# A nanobody against an ANR family regulator from Serratia fonticola

The binder covers a mostly helical surface of this ANR family transcriptional regulator, where aromatic side chains lie among charged and polar ones, along with a few adjoining loop residues. All structures and binding outcomes here come from computation, and none is a measurement.

Target sequence: MLTYIEYAESAASLEKSRLFRDAASDWSRAASAARTPVNREWASIRAAYCNHAIHRPQWFENRGPVF

Starting nanobody (VHH): QVKLEESGGGLVQAGGSLRLSCAASGRNLRLFVIGWFRQTPGKERELVAAIYLFFGEKHYADSVKGRFTISRDNAKSTVYLQMNSLKPEDTAVYYCAASHLATPKTYWGPGTQVTVSS

This is the structural model for those sequences.
Amino acid sequence: MLTYIEYAESAASLEKSRLFRDAASDWSRAASAARTPVNREWASIRAAYCNHAIHRPQWFENRGPVF
Amino acid sequence: QVKLEESGGGLVQAGGSLRLSCAASGRNLRLFVIGWFRQTPGKERELVAAIYLFFGEKHYADSVKGRFTISRDNAKSTVYLQMNSLKPEDTAVYYCAASHLATPKTYWGPGTQVTVSS
Repeated sequence: MLTYIEYAESAASLEKSRLFRDAASDWSRAASAARTPVNREWASIRAAYCNHAIHRPQWFENRGPVF
Repeated sequence: QVKLEESGGGLVQAGGSLRLSCAASGRNLRLFVIGWFRQTPGKERELVAAIYLFFGEKHYADSVKGRFTISRDNAKSTVYLQMNSLKPEDTAVYYCAASHLATPKTYWGPGTQVTVSS
């Protein structure tokens, strides 16, 4: 299975490509792989950020497509 | 629950500056995005600027980039919108809003009028 860092780097790359659905999934997997409460919380909240981007478009200006 | 208190609106000449303040109170504010929307008659509210409190990440509408700055004072849970180089087209009612990242609830302030004259 992948480490926290491997999931987090994948999720960050997916965010840069504006693939927020896949990024949220990988941030959640990073949270599950995290060994510290700090990393777990950070990744969990980042997954929520990505889901917010998908589901509440009024908070997103014309920043390109969100997938 | 989140309570939002706005201040700082008013009349200003084109090219001038204005700072809006939004004092937020509530639990787990770090799980929120807080920002400013504006509305002109006959149009829907549009995002102006937002800040994600946990990350400090900021977003701006293209029409205000380079002129407006959103910031925060976490000690007081206050979010500011510094508006520089104001134009007549910035005239609108400005609303502070807060949205929890994990729930559909959005909290709105009462709005403050910003009027930019030539």

Numbering runs sequentially along each chain and follows no antibody scheme. Mutations are always in the binder. Each candidate is built on and compared with the reference, the best design so far.

## CDR1 and the contacts from target E41 to W59

The first candidate carries L31->Y and T106->S, and the predicted effect is positive. In CDR1, Y31 keeps the leucine's packing against target I45 and adds a hydrogen bond to target E41. A tyrosine plausibly suits this spot because it offers both a nonpolar ring and a hydroxyl. S106 in CDR3 makes no lasting contact. Both mutations enter the reference.

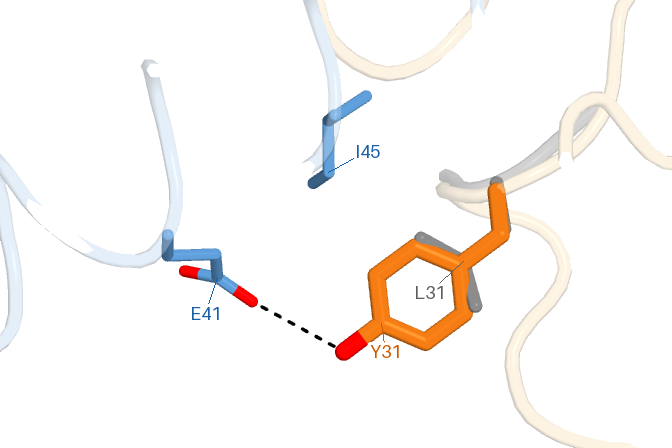
L31->Y beside target E41 and I45, with the old side chain gray, the new one orange and target residues blue. Each close-up shows one of several predicted models, with close polar atoms joined by dashes; some don't hold up in repeat predictions, and the text doesn't count them.

V33->Y, I34->F and G35->L together have a strongly negative predicted effect. Binder V33 rests on target W59, which the other two positions only graze. The candidate has no reliable pose, so crowding by three larger side chains is only an inference.

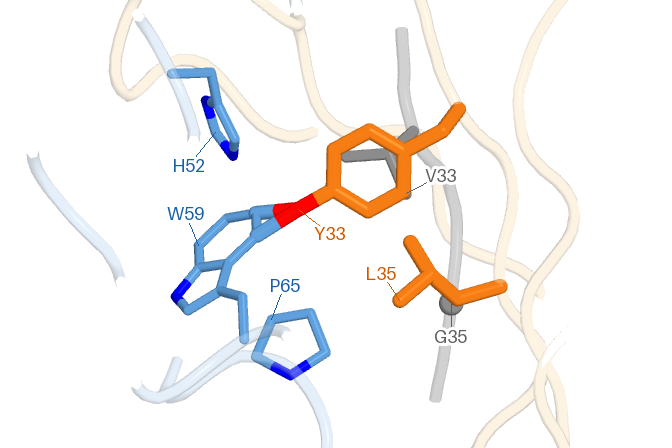
V33->Y and G35->L with target H52, W59 and P65.

With V33->F, E57->F and L101->M, the predicted effect is again strongly negative, and no dependable complex emerges. The mutations alter the valine on target W59, remove a salt bridge to target R46 and replace the leucine lying against target A48, Y49 and H52. Their shares cannot be separated.

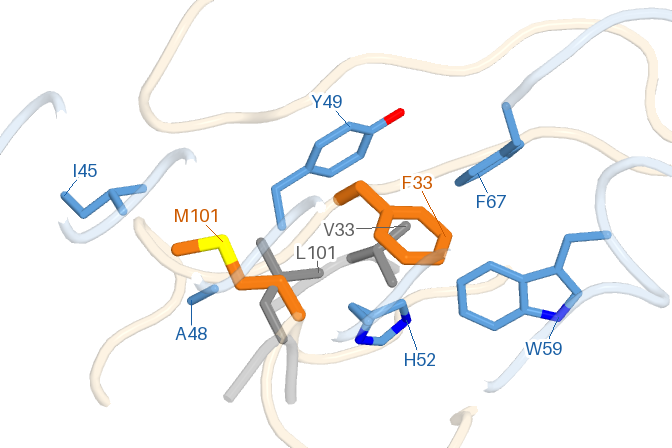
L101->M and V33->F with target I45, A48, Y49, H52, W59 and F67.

Combining F32->M, A50->I and S99->D gives a positive predicted effect. In CDR3, D99 keeps the serine's hydrogen bond to target H52 and its contact with W59, while adding packing on H52 and a salt bridge to target R56. That charge pairing is a plausible contributor. Binder I50 sits on target W59 as the alanine did, M32 has no stable contact, and framework L47 now reaches target E61. All three mutations are kept.

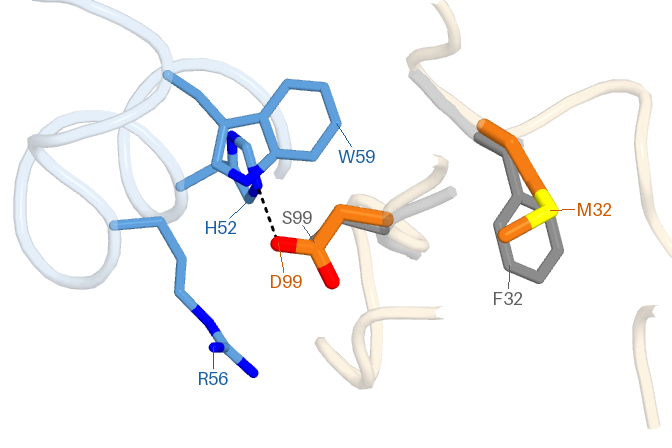
S99->D and F32->M with target H52, R56 and W59.

## CDR2 and the surface around target Y49

For F55->D, L101->H and S106->Y, the predicted effect is strongly negative, with no trustworthy pose. In the reference, F55 of CDR2 spreads over target W42, I45, R46 and Y49, and binder L101 covers the neighboring patch. More polar replacements probably serve this largely nonpolar surface poorly.

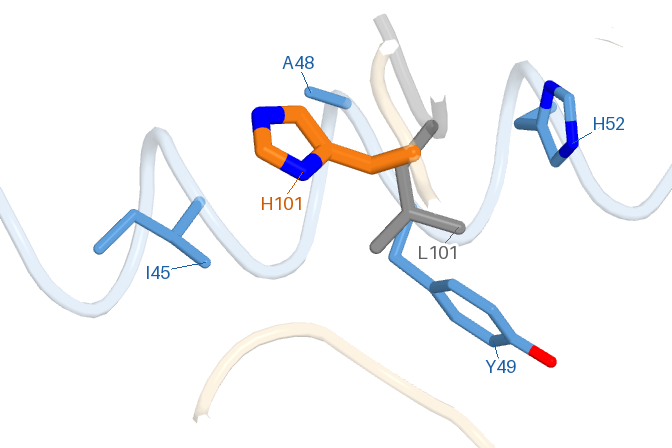
L101->H with target I45, A48, Y49 and H52.

The predicted effect of Y52->W, H59->D and A102->P is negative. Binder W52 still lies on target Y49 and also reaches F60, but binder D59 only brushes target R63, losing the histidine's hydrogen bond and packing despite its complementary charge. P102 makes marginal contact, and binder L101 leaves target Y49. These losses may outweigh the larger ring's reach.

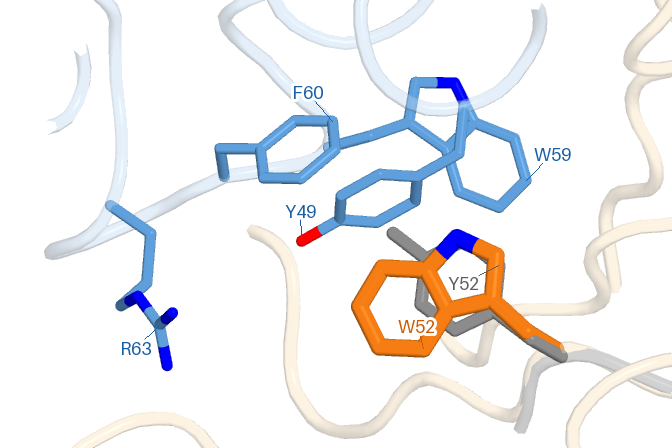
Y52->W with target Y49, W59, F60 and R63.

Pairing F55->N with S106->K has a strongly negative predicted effect. The small, polar N55 retains only a glancing contact with target R46, while K106 packs on target F67 and hydrogen-bonds to its backbone. The pose shifts: binder V33 and F37 leave target W59 and meet F67, and binder Y31 loses its hydrogen bond to target E41.

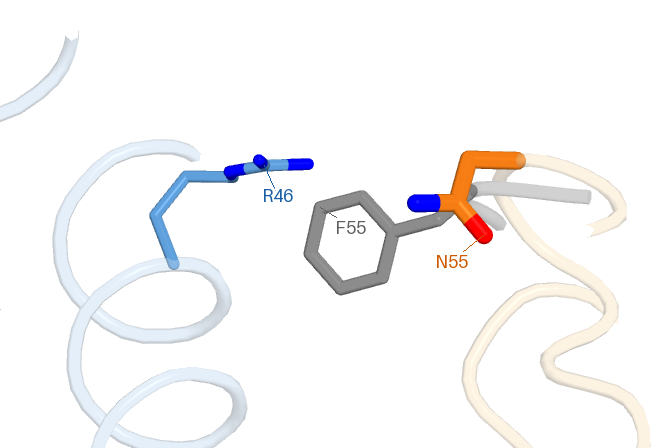
F55->N near target R46, with the old binder laid onto the new pose.

Next come Y52->F, F54->W and D99->K, whose predicted effect is strongly negative. No pose is reliable. Lysine puts a positive charge where the aspartate paired with target R56, so repulsion is possible. The aromatic swaps may also disturb binder Y52's fit on target Y49 and binder F54's on target E41, W42 and I45.

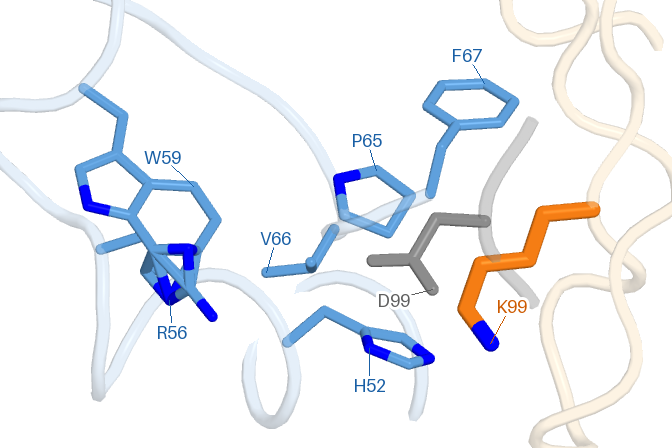
D99->K with target H52, R56, W59, P65, V66 and F67.

With E57->W, H59->Q and P104->Q, the predicted effect is about neutral. Binder W57 trades the salt bridge to target R46 for packing on R46 and Y49. Binder Q59 stays against target R63 without the hydrogen bond, and Q104 exchanges the proline's contacts with target R56 for packing on target H52 and H55. Gains and losses may cancel, and the reference stays.

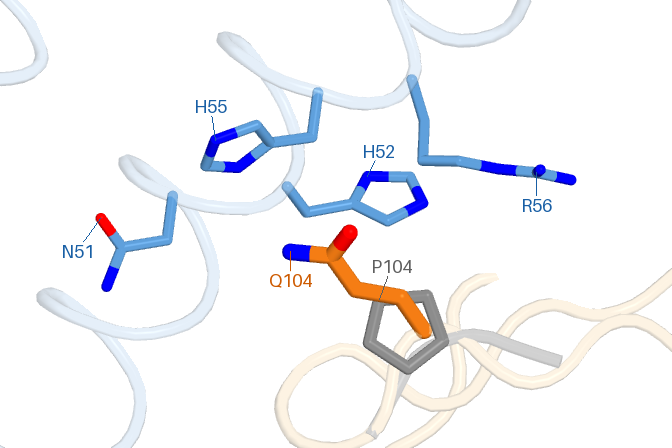
P104->Q with target N51, H52, H55 and R56.

V33->I, F54->K and D99->N bring a strongly negative predicted effect and leave the pose uncertain. Lysine removes the ring lying on target W42 and I45, asparagine removes the charge facing target R56, and isoleucine adds bulk at target W59. Any of these could matter.

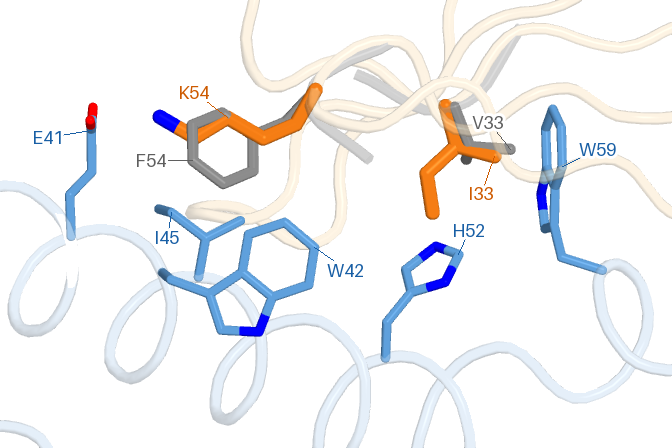
F54->K and V33->I with target E41, W42, I45, H52 and W59, the variant laid onto the earlier design's pose.

## CDR3 and the stretch from target A48 to R56

R30->S with L101->Q gives a strongly negative predicted effect, without a credible pose. Serine cannot reproduce the salt bridge from binder R30 to target E41, and glutamine brings a polar amide to the leucine's place against target A48, Y49 and H52.

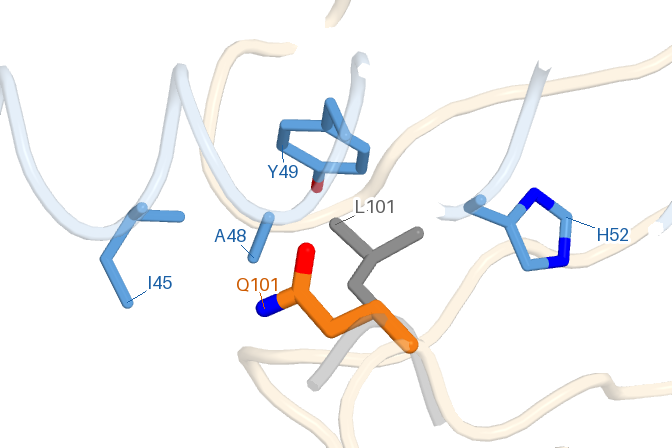
L101->Q with target I45, A48, Y49 and H52.

The predicted effect is also strongly negative for I34->Y, F55->I and L101->G. The complex cannot be placed with confidence. Glycine removes the side chain facing target Y49 and H52, and I55 is hydrophobic but lacks the phenylalanine's flat face, so lost packing is a reasonable guess. Binder I34 had little contact to lose.

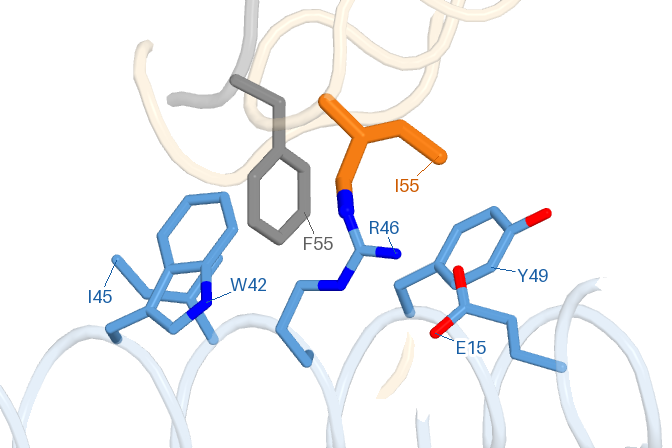
F55->I with target E15, W42, I45, R46 and Y49.

Introducing Y52->R and D99->N has a strongly negative predicted effect, again with no dependable pose. Arginine replaces the ring against target Y49, and asparagine keeps roughly the aspartate's shape without its charge. Both mutations make the binder more positive opposite a surface bearing several arginines, which may be unfavorable.

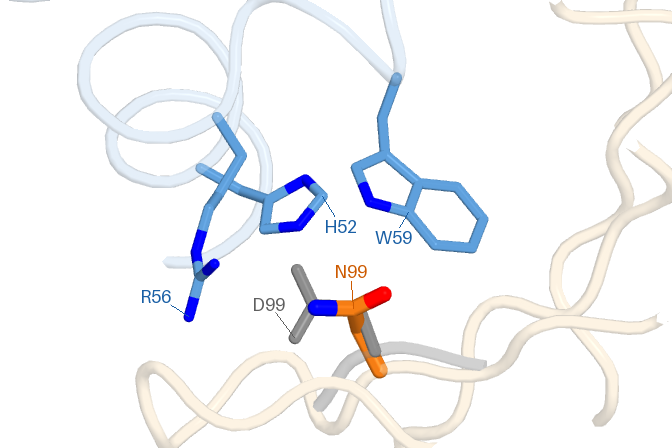
D99->N with target H52, R56 and W59, the variant laid onto the earlier design's pose.

For K58->T, A102->V and P104->E, the predicted effect is positive. E104 keeps the backbone hydrogen bond to target R56 and both packs on and hydrogen-bonds to target H55. A carboxylate plausibly suits this histidine and arginine pair. Binder V102 only skims target I45 and A48, T58 has no lasting contact, and binder Y31 gains packing on target E41. The three mutations join the reference.

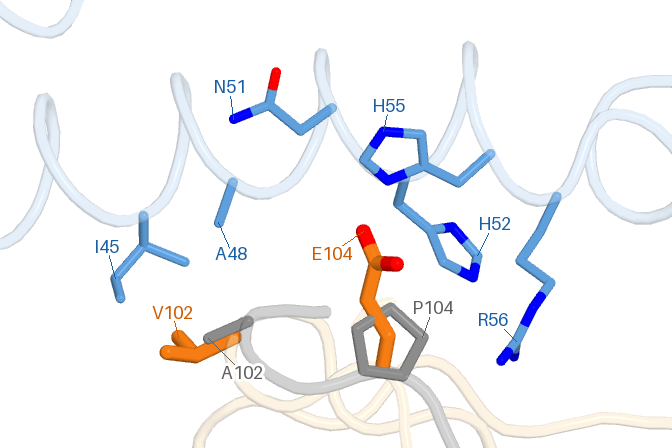
P104->E and A102->V with target I45, A48, N51, H52, H55 and R56.

## The contacts around target E41 and I45

R30->S, Y31->D and S106->T have a strongly negative predicted effect. Neither S30 nor D31 holds on to the target, so their salt bridge, hydrogen bond and packing at target E41 and I45 disappear. D31 may also be repelled by that glutamate. T106 preserves the hydrogen bond that the reference's serine now makes to target R56, which points toward CDR1 as the likelier cause.

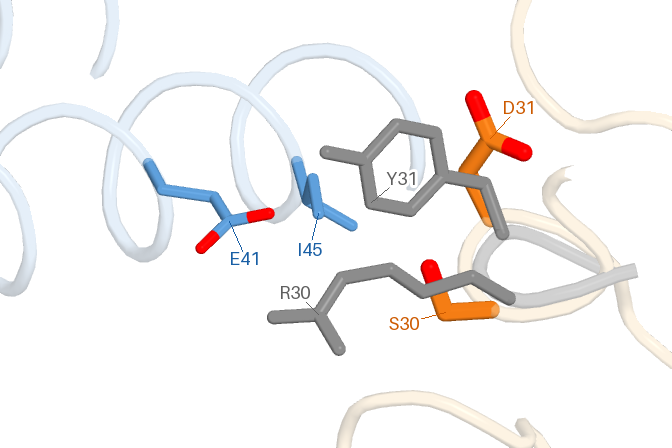
Y31->D and R30->S with target E41 and I45.

Y52->A, A97->L and L101->Y yield a strongly negative predicted effect. Binder A52 and L97 still touch target Y49 and W59, respectively, but Y101 moves off target H52 toward I45 and A48. Binder Y31 loses target E41, binder V33 loses target W59, and binder E57 comes close to the like-charged target E15. The changed side-chain sizes seem to unsettle the wider fit.

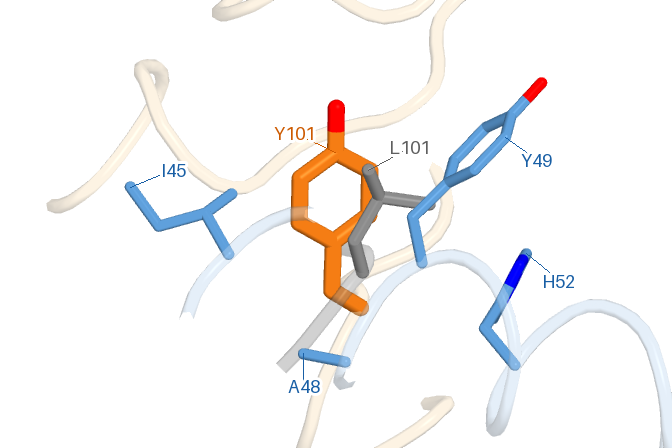
L101->Y with target I45, A48, Y49 and H52.

When Y31->L accompanies A98->I, the predicted effect is strongly negative. The restored leucine packs on target I45 but gives up target E41, consistent with a useful role for the tyrosine. I98, like the alanine, hardly meets target W59, yet it may contribute indirectly: binder L47 loses target W59 and binder L101 loses target Y49.

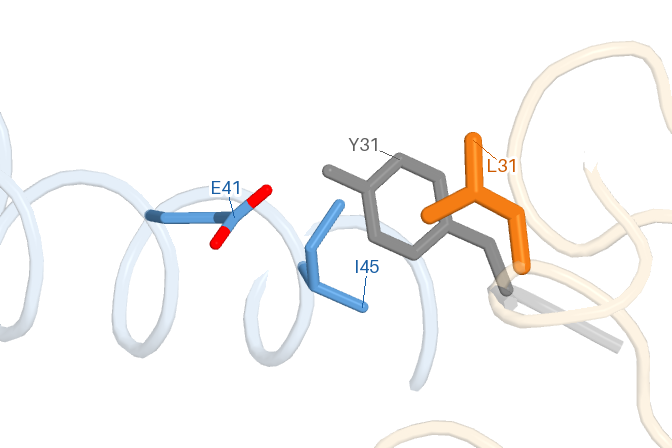
Y31->L with target E41 and I45.

The predicted effect of Y31->R with V33->L is strongly negative. R31 packs on target I45 but forms no salt bridge with E41, and the tyrosine's contacts with that glutamate vanish. L33 touches target H52 as well as W59, while binder F37 loses target Q58 and binder F55 loses target Y49, perhaps because the larger leucine nudges the fit.

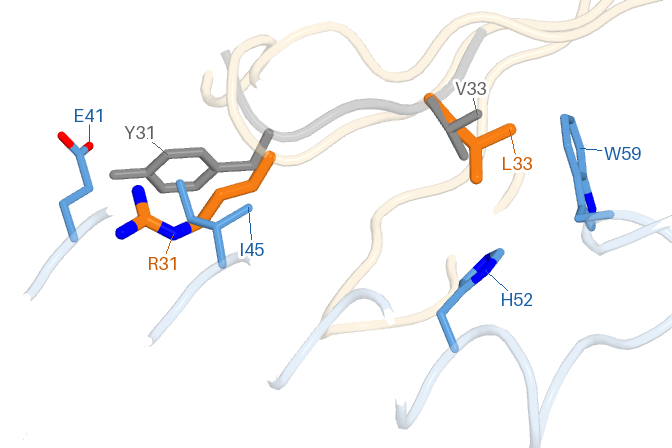
Y31->R and V33->L with target E41, I45, H52 and W59.

## The whole interface

The best design carries L31->Y, F32->M, A50->I, K58->T, S99->D, A102->V, P104->E and T106->S. Its modelled interface is confident, and the predicted effect relative to the start is strongly positive.

Final sequence: QVKLEESGGGLVQAGGSLRLSCAASGRNLRYMVIGWFRQTPGKERELVAIIYLFFGETHYADSVKGRFTISRDNAKSTVYLQMNSLKPEDTAVYYCAADHLVTEKSYWGPGTQVTVSS

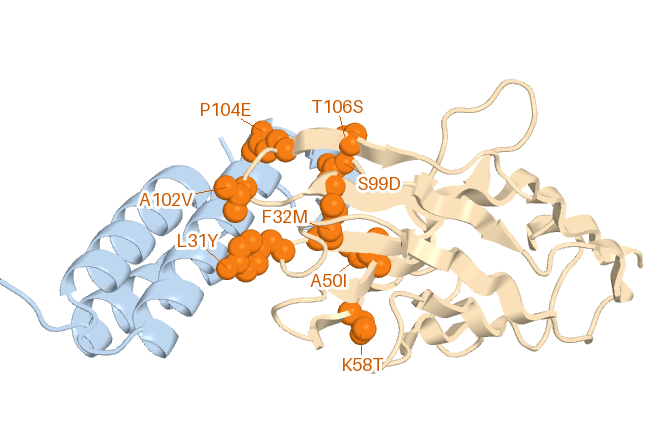
The final complex, with the target pale blue, the binder pale orange and side chains that differ from the start as orange spheres.

Every candidate combines mutations, so preferences at single positions remain inferences. The predictions favor a nonpolar seat for target W59, formed by binder V33, F37, L47, I50 and A97. Along target W42, I45 and Y49, they favor aromatic rings at binder 52, 54 and 55, with L101 spanning target Y49 and H52.

Among polar contacts, they favor binder R30 and Y31 at target E41, and the acidic D99 and E104 facing target H52, H55 and R56, supported by binder S106. Binder E57 and H59 pair with target R46 and R63, although one candidate replaces both with little predicted change.

The predictions argue against enlarging binder V33, replacing L101, removing the ring at 54 or 55, giving up Y31, or making D99 neutral or positive. Every candidate containing one of these changes has a strongly negative predicted effect.